# Reviewing a nanobody interface with ribosomal protein uS11

A leucine on one of the target's helices offered the starting nanobody both a greasy side chain to cover and a backbone to hydrogen bond with. The target was bacterial uS11, a protein of the small ribosomal subunit. All structures and binding effects here, however plausible, were computed rather than measured.

Target sequence: MARKKNTKRKVKKNVPLGIAHIHTTFNNTIVTITDLNGNAVTWSSAGALGFKGSRKSTPFAAQLAAEAVAKAAMEHGMVKVETFITGPGPGREAAIRSLQAAGLEITAIKDVTAVPHNGCRPPKPPRG

Starting nanobody: EVQLVESGGGVVQPGGSLRLSCAASGSISNILYTAWYRQAPGKQRELVALIRSSGSIHSADSVKGRFTISRVNAKDTVYLQMNSLRPEDTALYYCYMVLIRGGELGDYWGQGTLVTVSS

In silico complex, binder last:
């Protein structure tokens, strides 16, 4: 029964508990909410919300991305999230606060950003 | 399907005013925010002003105090009042809307309305 161009509205999931993944870089903020099994429920990023260039790395763009994802997740019945943060970008605190302000209860925050090591300077990119 | 239609663009002298309108058509519910973006020739598109469903407003530093975004009843129409216009405000102005339908994020762009500020 595979049909192309199925326009039926998706059925809401009932996912009261989930995991928020905030990945920040100097160039973007990506926010993903999954269920407890790691299946994606909703996601967004500064780029997906219309920001371009350096504006994608601003705290404001991170706020909007997190707000959008949180509100979409709440339509699936989500109430509580555990939050994992990766990356050194400037939007990480703004994204966390935005999840809370949108109405999700954050039960834990875990920063898994790797600590820079002496000598871990990236090599010069290869020349094609 | 949601369609956005901008209007109110035109030619105006420096110091003048214009009011842009963005009307949404279709079944509109659960709007997260509506924004105005602008793009001048050869430049990247940039956020001008944004209004959230809560009513809270954000404006770019370059337009603060001169441009005001607002929303009228039913949340189907959003305005950008542009005062004290300058030549650098010349651009194609786009309406942008983000909403949730059935737990899915959707975003919509209008076609744009041209604003020209010149003596």
């Amino acid at each position: 029964m595979a049909r192309k161009k199925n326009t039926k509205r998706k059925v809401k999931k009932n996912v009261p508990l989930g995991i928020a993944h905030i990945h920040t870089t100097f160039n973007n903020t990506i926010v993903t909410i999954t269920d407890l099994n790691g299946n994606a429920v909703t996601w967004s990023s500064a780029g997906a919300l219309g920001f371009k260039g350096s504006r994608k790395s601003t705290p404001f763009a991170a706020q909007l991305a997190a707000e959008a994802v949180a509100k979409a997740a709440m339509e699936h019945g989500m109430v509580k999230v555990e939050t994992f943060i990766t990356g050194p970008g400037p939007g990480r605190e703004a994204a966390i606060r935005s999840l809370q302000a949108a109405g999700l209860e954050i039960t834990a925050i875990k920063d898994v950003t790797a600590v820079p090591h002496n000598g871990c300077r990236p090599p010069k990119p290869p020349r094609g | 399907e949601v369609q956005l239609v901008e209007s109110g663009g035109g030619v105006v002298q420096p110091g003048g005013s214009l009011r842009l309108s963005c009307a949404a058509s279709g079944s509109i519910s659960n709007i997260l925010y509506t924004a105005w973006y602008r793009q001048a020739p050869g430049k990247q598109r940039e956020l001008v002003a944004l209004i959230r469903s809560s009513g809270s407003i954000h404006s770019a530093d370059s337009v603060k105090g001169r441009f005001t975004i607002s929303r009228v009843n039913a949340k189907d129409t959003v305005y950008l009042q542009m005062n004290s216009l300058r030549p650098e405000d010349t651009a194609l102005y786009y309406c942008y809307m983000v909403l949730i339908r059935g737990g899915e994020l959707g975003d919509y762009w209008g076609q744009g309305t041209l604003v020209t500020v010149s003596s």

Numbering is sequential along each chain, without an antibody scheme. That leucine, target L49, met binder Y37, Y96 and V98. Nearby, the CDRs covered a helical face running from target F60 to H76. Each round mutated the reference, meaning the best design so far, initially the starting nanobody.

## Round 1

Compared with the reference, the binder carrying L to N at position 50, R to Y at 52 and I to V at 100 showed a large loss of predicted affinity. No reliable pose emerged. Binder L50 had packed on target L64, binder R52 had paired with target E67, and binder I100 had covered target K71, A72 and E75. Losing a charge pair and hydrophobic surface together probably cost too much.

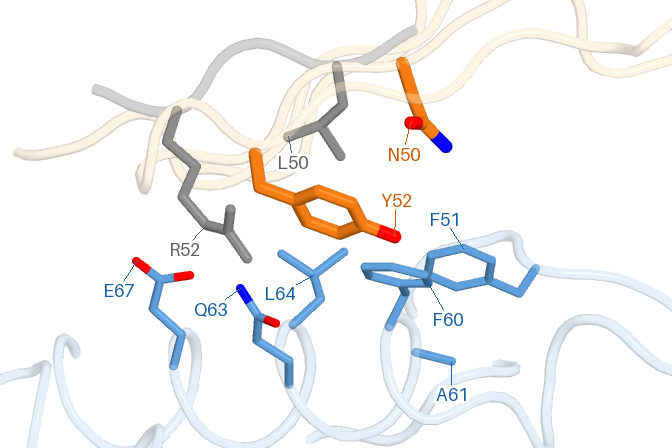
R to Y at 52 and L to N at 50 near target F60, L64 and E67, with old side chains gray, new ones orange and target residues blue. Each close-up shows one of several predicted models, with close polar atoms joined by dashes; the description keeps to bonds found in a majority of the models.

## Round 2

With Y to F at position 33, I to T at 57 and E to Q at 104 introduced, predicted affinity rose sharply, making this the reference. In CDR1, F33 kept tyrosine's contact with target L64 and added L49, plausibly because a ring without a hydroxyl suited these leucines. Neither residue at 57 made steady contact. Q104 gave up the salt bridge to target K10 and only grazed V41 and H76.

Binder Y96's hydrogen bond moved from the target's L49 backbone to A48, binder V98 eased off L49, and binder G103 lost its bond to target E75. No mutation could be credited alone.

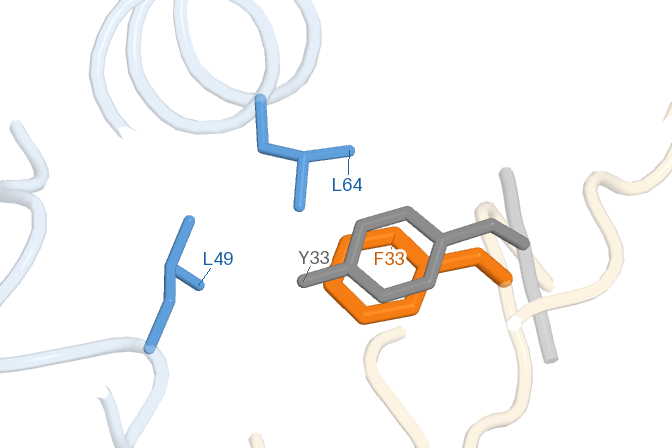
Y to F at 33 beside target L49 and L64.

## Round 3

Engineered into CDR1, S to Y at position 29, N to S at 30 and L to V at 32 loosened predicted binding. Position 29 still made no steady contact, and S30 preserved the hydrogen bond to target E75. The shorter V32 touched target A68 but no longer K71, although binder S53 gained a hydrogen bond there. Framework packing on target G50 and K52 also diminished, so reduced coverage was a likely cause.

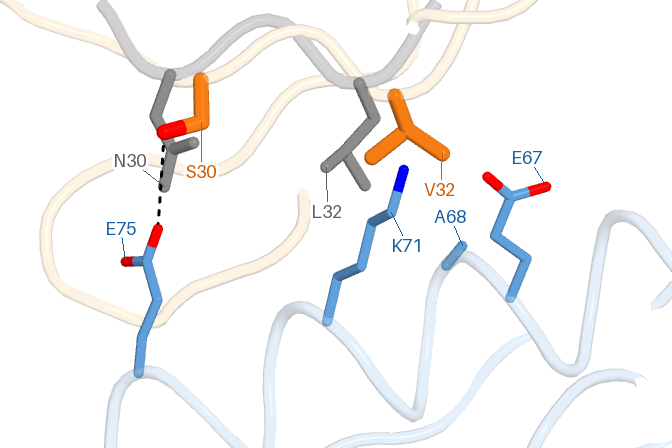
L to V at 32 and N to S at 30 near target A68, K71 and E75.

## Round 4

As a result of N to S at position 30, R to V at 101 and D to G at 107, predicted affinity decreased steeply. The complex could not be modelled with confidence. Serine had already proved able to bond with target E75, binder R101 had no steady partner, and binder D107 only brushed target A48. These contacts did not explain the loss.

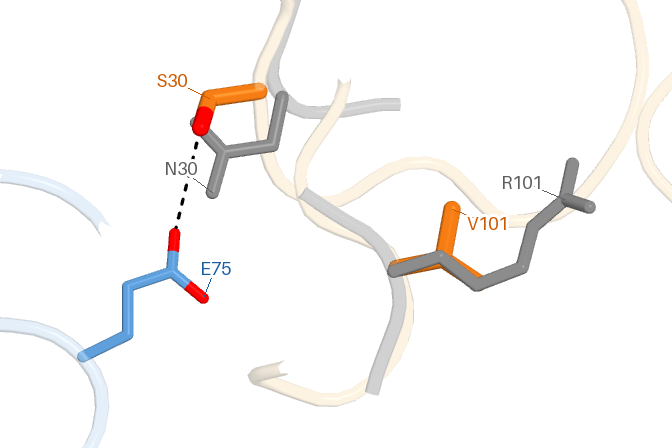
N to S at 30 and R to V at 101, with target E75.

## Round 5

Swapping in F to L at position 33, Y to L at 96 and G to L at 103 left a much weaker predicted binder, with an uncertain pose. Both aromatic rings had packed on target L49, and leucine could not replace Y96's hydroxyl bond to the target's A48 backbone. Binder G103 had bonded to target H76 through its backbone, a geometry that a bulky side chain might have disturbed.

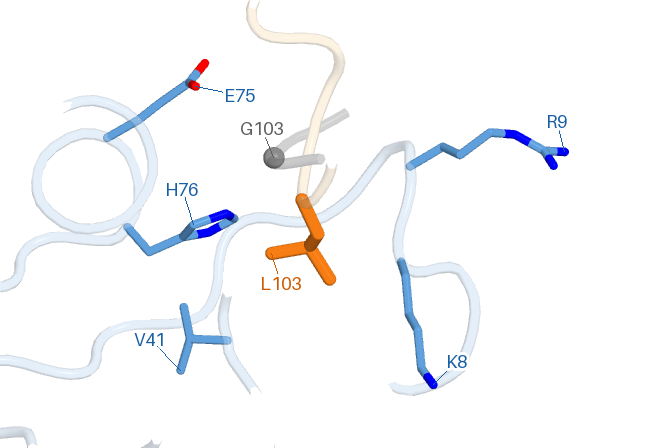
G to L at 103 near target V41, E75 and H76.

## Round 6

Against the reference, the binder carrying S to D at position 54 and D to G at 107 showed a loss of predicted affinity. Position 54 made no steady contact either way. G107 lost a faint touch on target A48, while binder G103 regained its bond to target E75. The contacts offered no clear explanation.

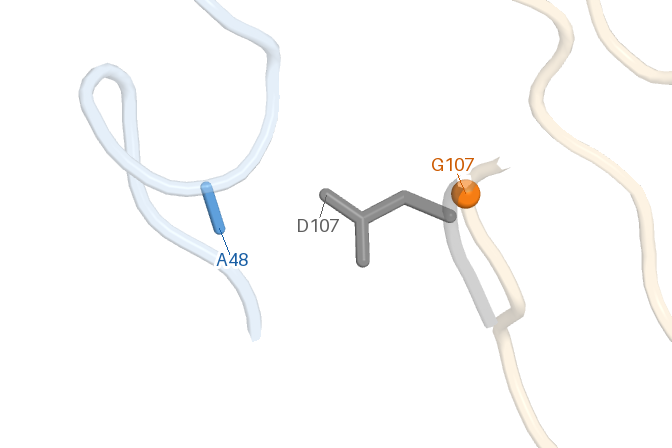
D to G at 107 near target A48.

## Round 7

With L to F at position 105 and D to F at 107 introduced, modelled affinity fell substantially. In CDR3, L105 had nestled against target A68, V69 and A72. Phenylalanine traded V69 for S44, and F107 merely skimmed target A48 and L49. Binder Y37's hydrogen bond shifted from target L49 to G50, and binder Q44 and W109 lost their packing. The rings may have pushed the framework out of register.

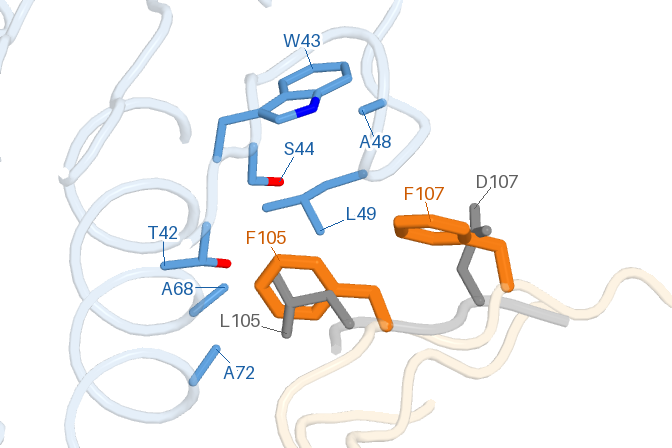
L to F at 105 and D to F at 107 near target S44, L49, A68 and A72.

## Round 8

Engineered into CDR2, L to I at position 50, R to F at 52 and S to A at 53 greatly loosened predicted binding. No dependable pose was found. Isoleucine kept the hydrophobic character that had suited target L64, and S53 had hardly touched target K71. As in round 1, an aromatic replaced the arginine paired with target E67, suggesting, without isolating, a role for that salt bridge.

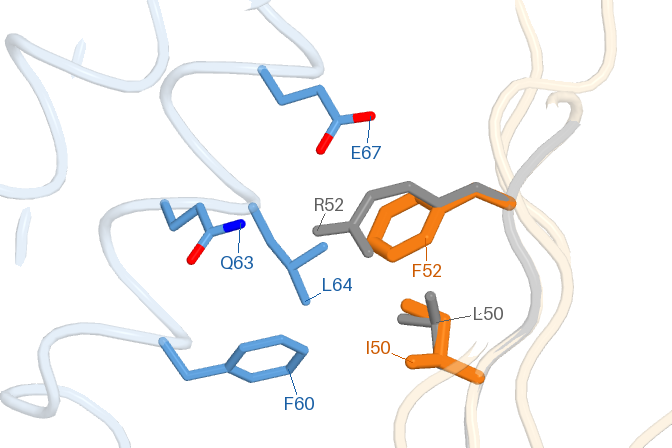
R to F at 52 and L to I at 50, laid onto the reference pose near target L64 and E67.

## Round 9

Following L to F at position 50, H to Y at 58 and I to L at 100, predicted affinity decreased markedly, and the binder's placement became uncertain. The original residues had packed, respectively, on target L64, F60 and the K71, A72 and E75 patch. Each replacement could still offer nonpolar surface, so altered size or branching was a plausible problem.

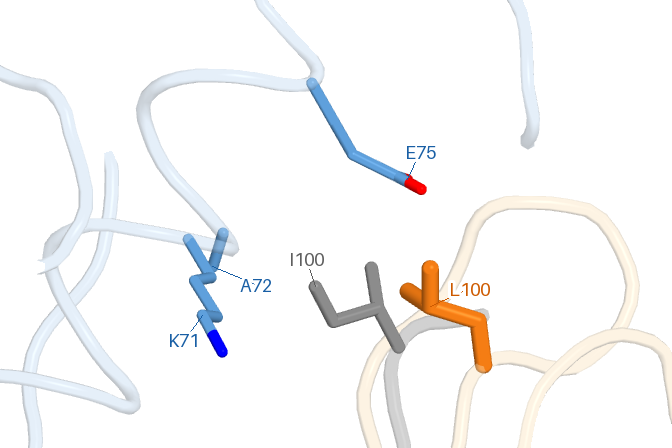
I to L at 100, laid onto the reference pose near target K71, A72 and E75.

## Round 10

Swapping in I to Y at position 100 and L to D at 105 produced a far weaker predicted binder with no credible pose. Both original side chains had rested on target A72. Aspartate would have brought charge to the nonpolar patch of target A68, V69 and A72, and tyrosine may have crowded the helix.

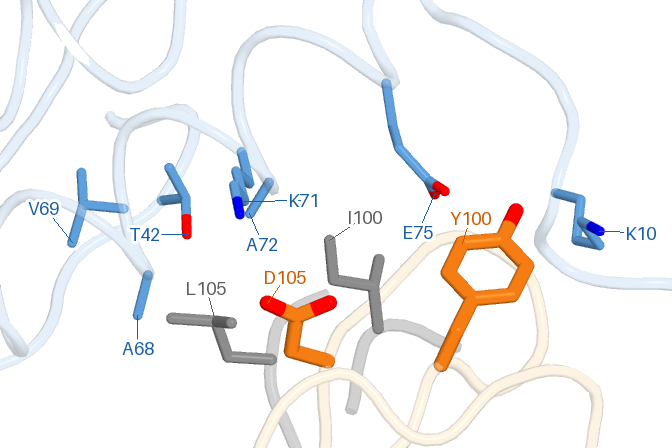
L to D at 105 and I to Y at 100, laid onto the reference pose near target A68, V69 and A72.

## Round 11

Relative to the reference, the binder carrying H to Y at position 58, G to S at 103 and D to L at 107 showed a large predicted loss of affinity. Its pose was unresolved. Binder H58 had packed on target F60, whereas D107 was peripheral. Even serine might have restricted the glycine backbone that reached target H76, though tyrosine at 58 was equally suspect.

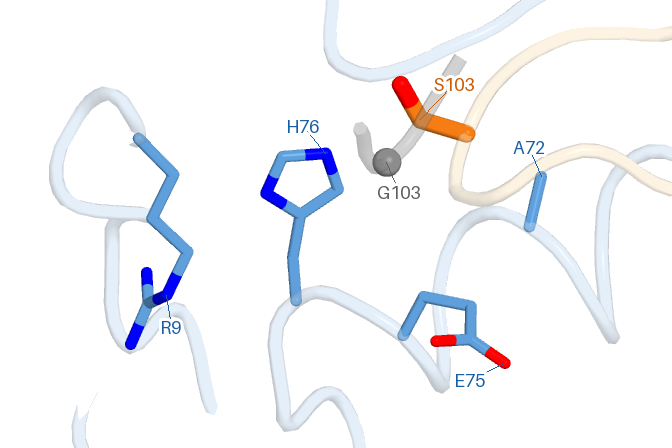
G to S at 103 near target A72, E75 and H76.

## Round 12

With F to Y at position 33, G to A at 102 and G to L at 103 introduced, expected affinity fell heavily, again without a trustworthy pose. The hydroxyl returned to a position facing target L49 and L64. Binder G102 had only grazed target K10, but replacing consecutive glycines may have kept CDR3 from bending toward target H76.

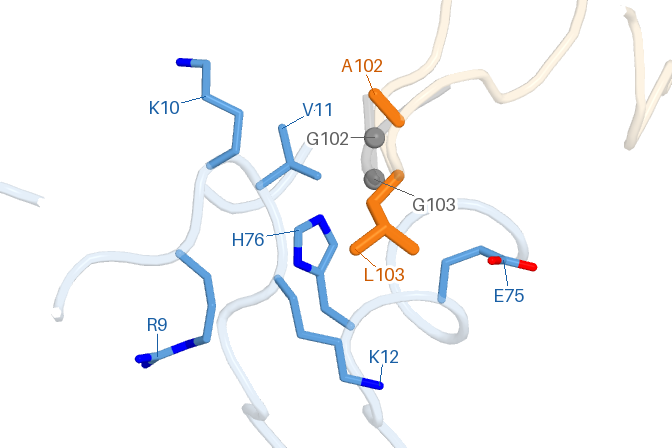
G to L at 103 and G to A at 102 near target K10, E75 and H76.

## Round 13

Engineered into CDR3, R to Y at position 101 and L to V at 105 considerably loosened predicted binding. Y101 gained only a glancing contact with target E75. V105 retained target A68 but lost V69 and A72, suggesting that valine was too short. Added packing by binder L32, L50 and V98, on target E67, F60 and L49 respectively, apparently did not compensate.

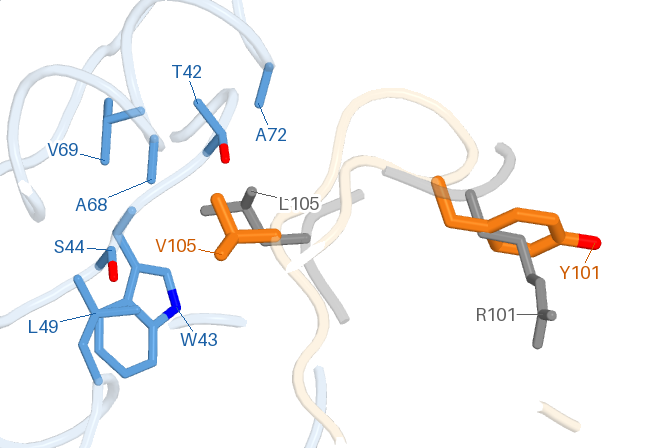
L to V at 105 and R to Y at 101, with target A68, V69 and A72.

## Round 14

As a result of N to S at position 30, R to V at 101 and G to R at 102, computed affinity dropped sharply. No convincing pose remained. Arginine at 102 might have repelled target K10, which glycine had brushed. However, round 4 shared the other two mutations and fared similarly, leaving the cause open.

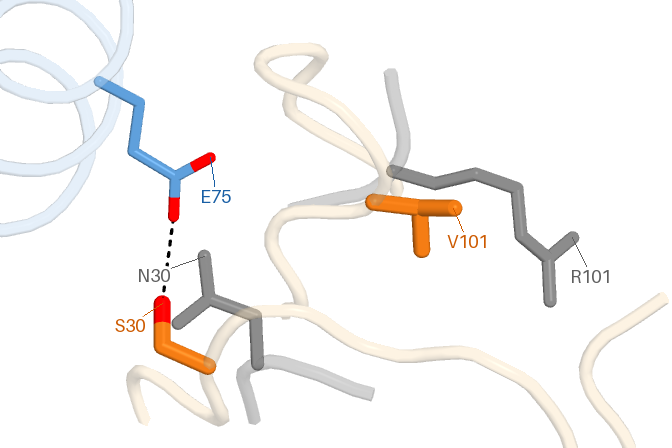
N to S at 30 and R to V at 101, shown with target E75.

## Round 15

Swapping in V to L at position 98 and D to G at 107 gave a stronger predicted binder, which became the reference. Valine had scarcely reached target L49, whereas the longer leucine packed against it. G107 made no steady contact. Because that glycine had also accompanied losses in rounds 4 and 6, L98 was the likelier contributor, though never tested alone.

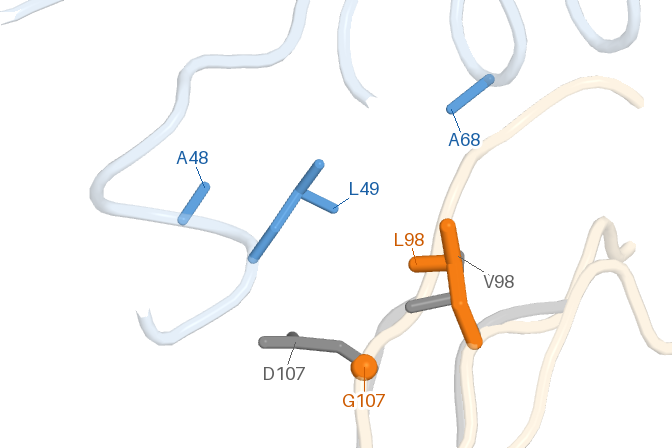
V to L at 98 and D to G at 107 near target A48, L49 and A68.

## The resulting design and its site

The round 15 design was the best overall, with a confidently modelled interface and predicted binding far stronger than the start. It carried F33, T57 and Q104 from round 2, plus L98 and G107.

Final nanobody: EVQLVESGGGVVQPGGSLRLSCAASGSISNILFTAWYRQAPGKQRELVALIRSSGSTHSADSVKGRFTISRVNAKDTVYLQMNSLRPEDTALYYCYMLLIRGGQLGGYWGQGTLVTVSS

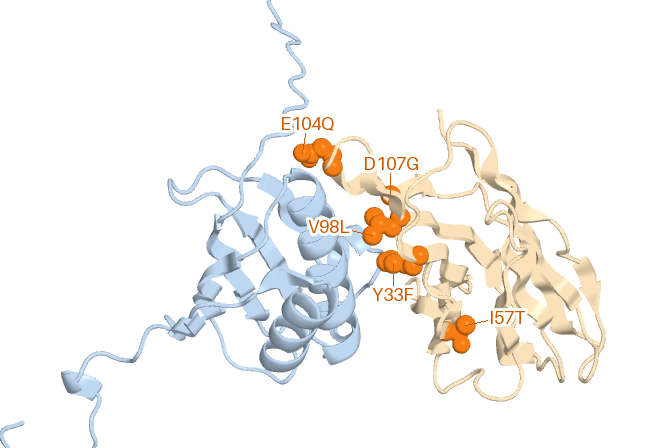
The final complex, with the target pale blue, the binder pale orange and side chains differing from the start as orange spheres.

The predictions favored hydrophobic coverage of target L49 and L64 by binder F33, L50, Y96 and L98, with binder L47 and H58 against target F60. Along the helix, they favored medium aliphatic side chains: binder L32, I100 and especially L105, where aromatic, shorter and charged replacements all accompanied large losses.

The favored polar contacts joined binder R52 to target E67, binder N30 to target E75, and the binder's G103 backbone to target H76. Binder Y37, R45 and Y96 hydrogen bonded to the target backbone from A48 to G50.

Since mutations always came in groups, the cautions remained inferences. The predictions argued against removing the positive charge at binder position 52, adding a side chain at 103, or reshaping the residues at 50, 100 and 105.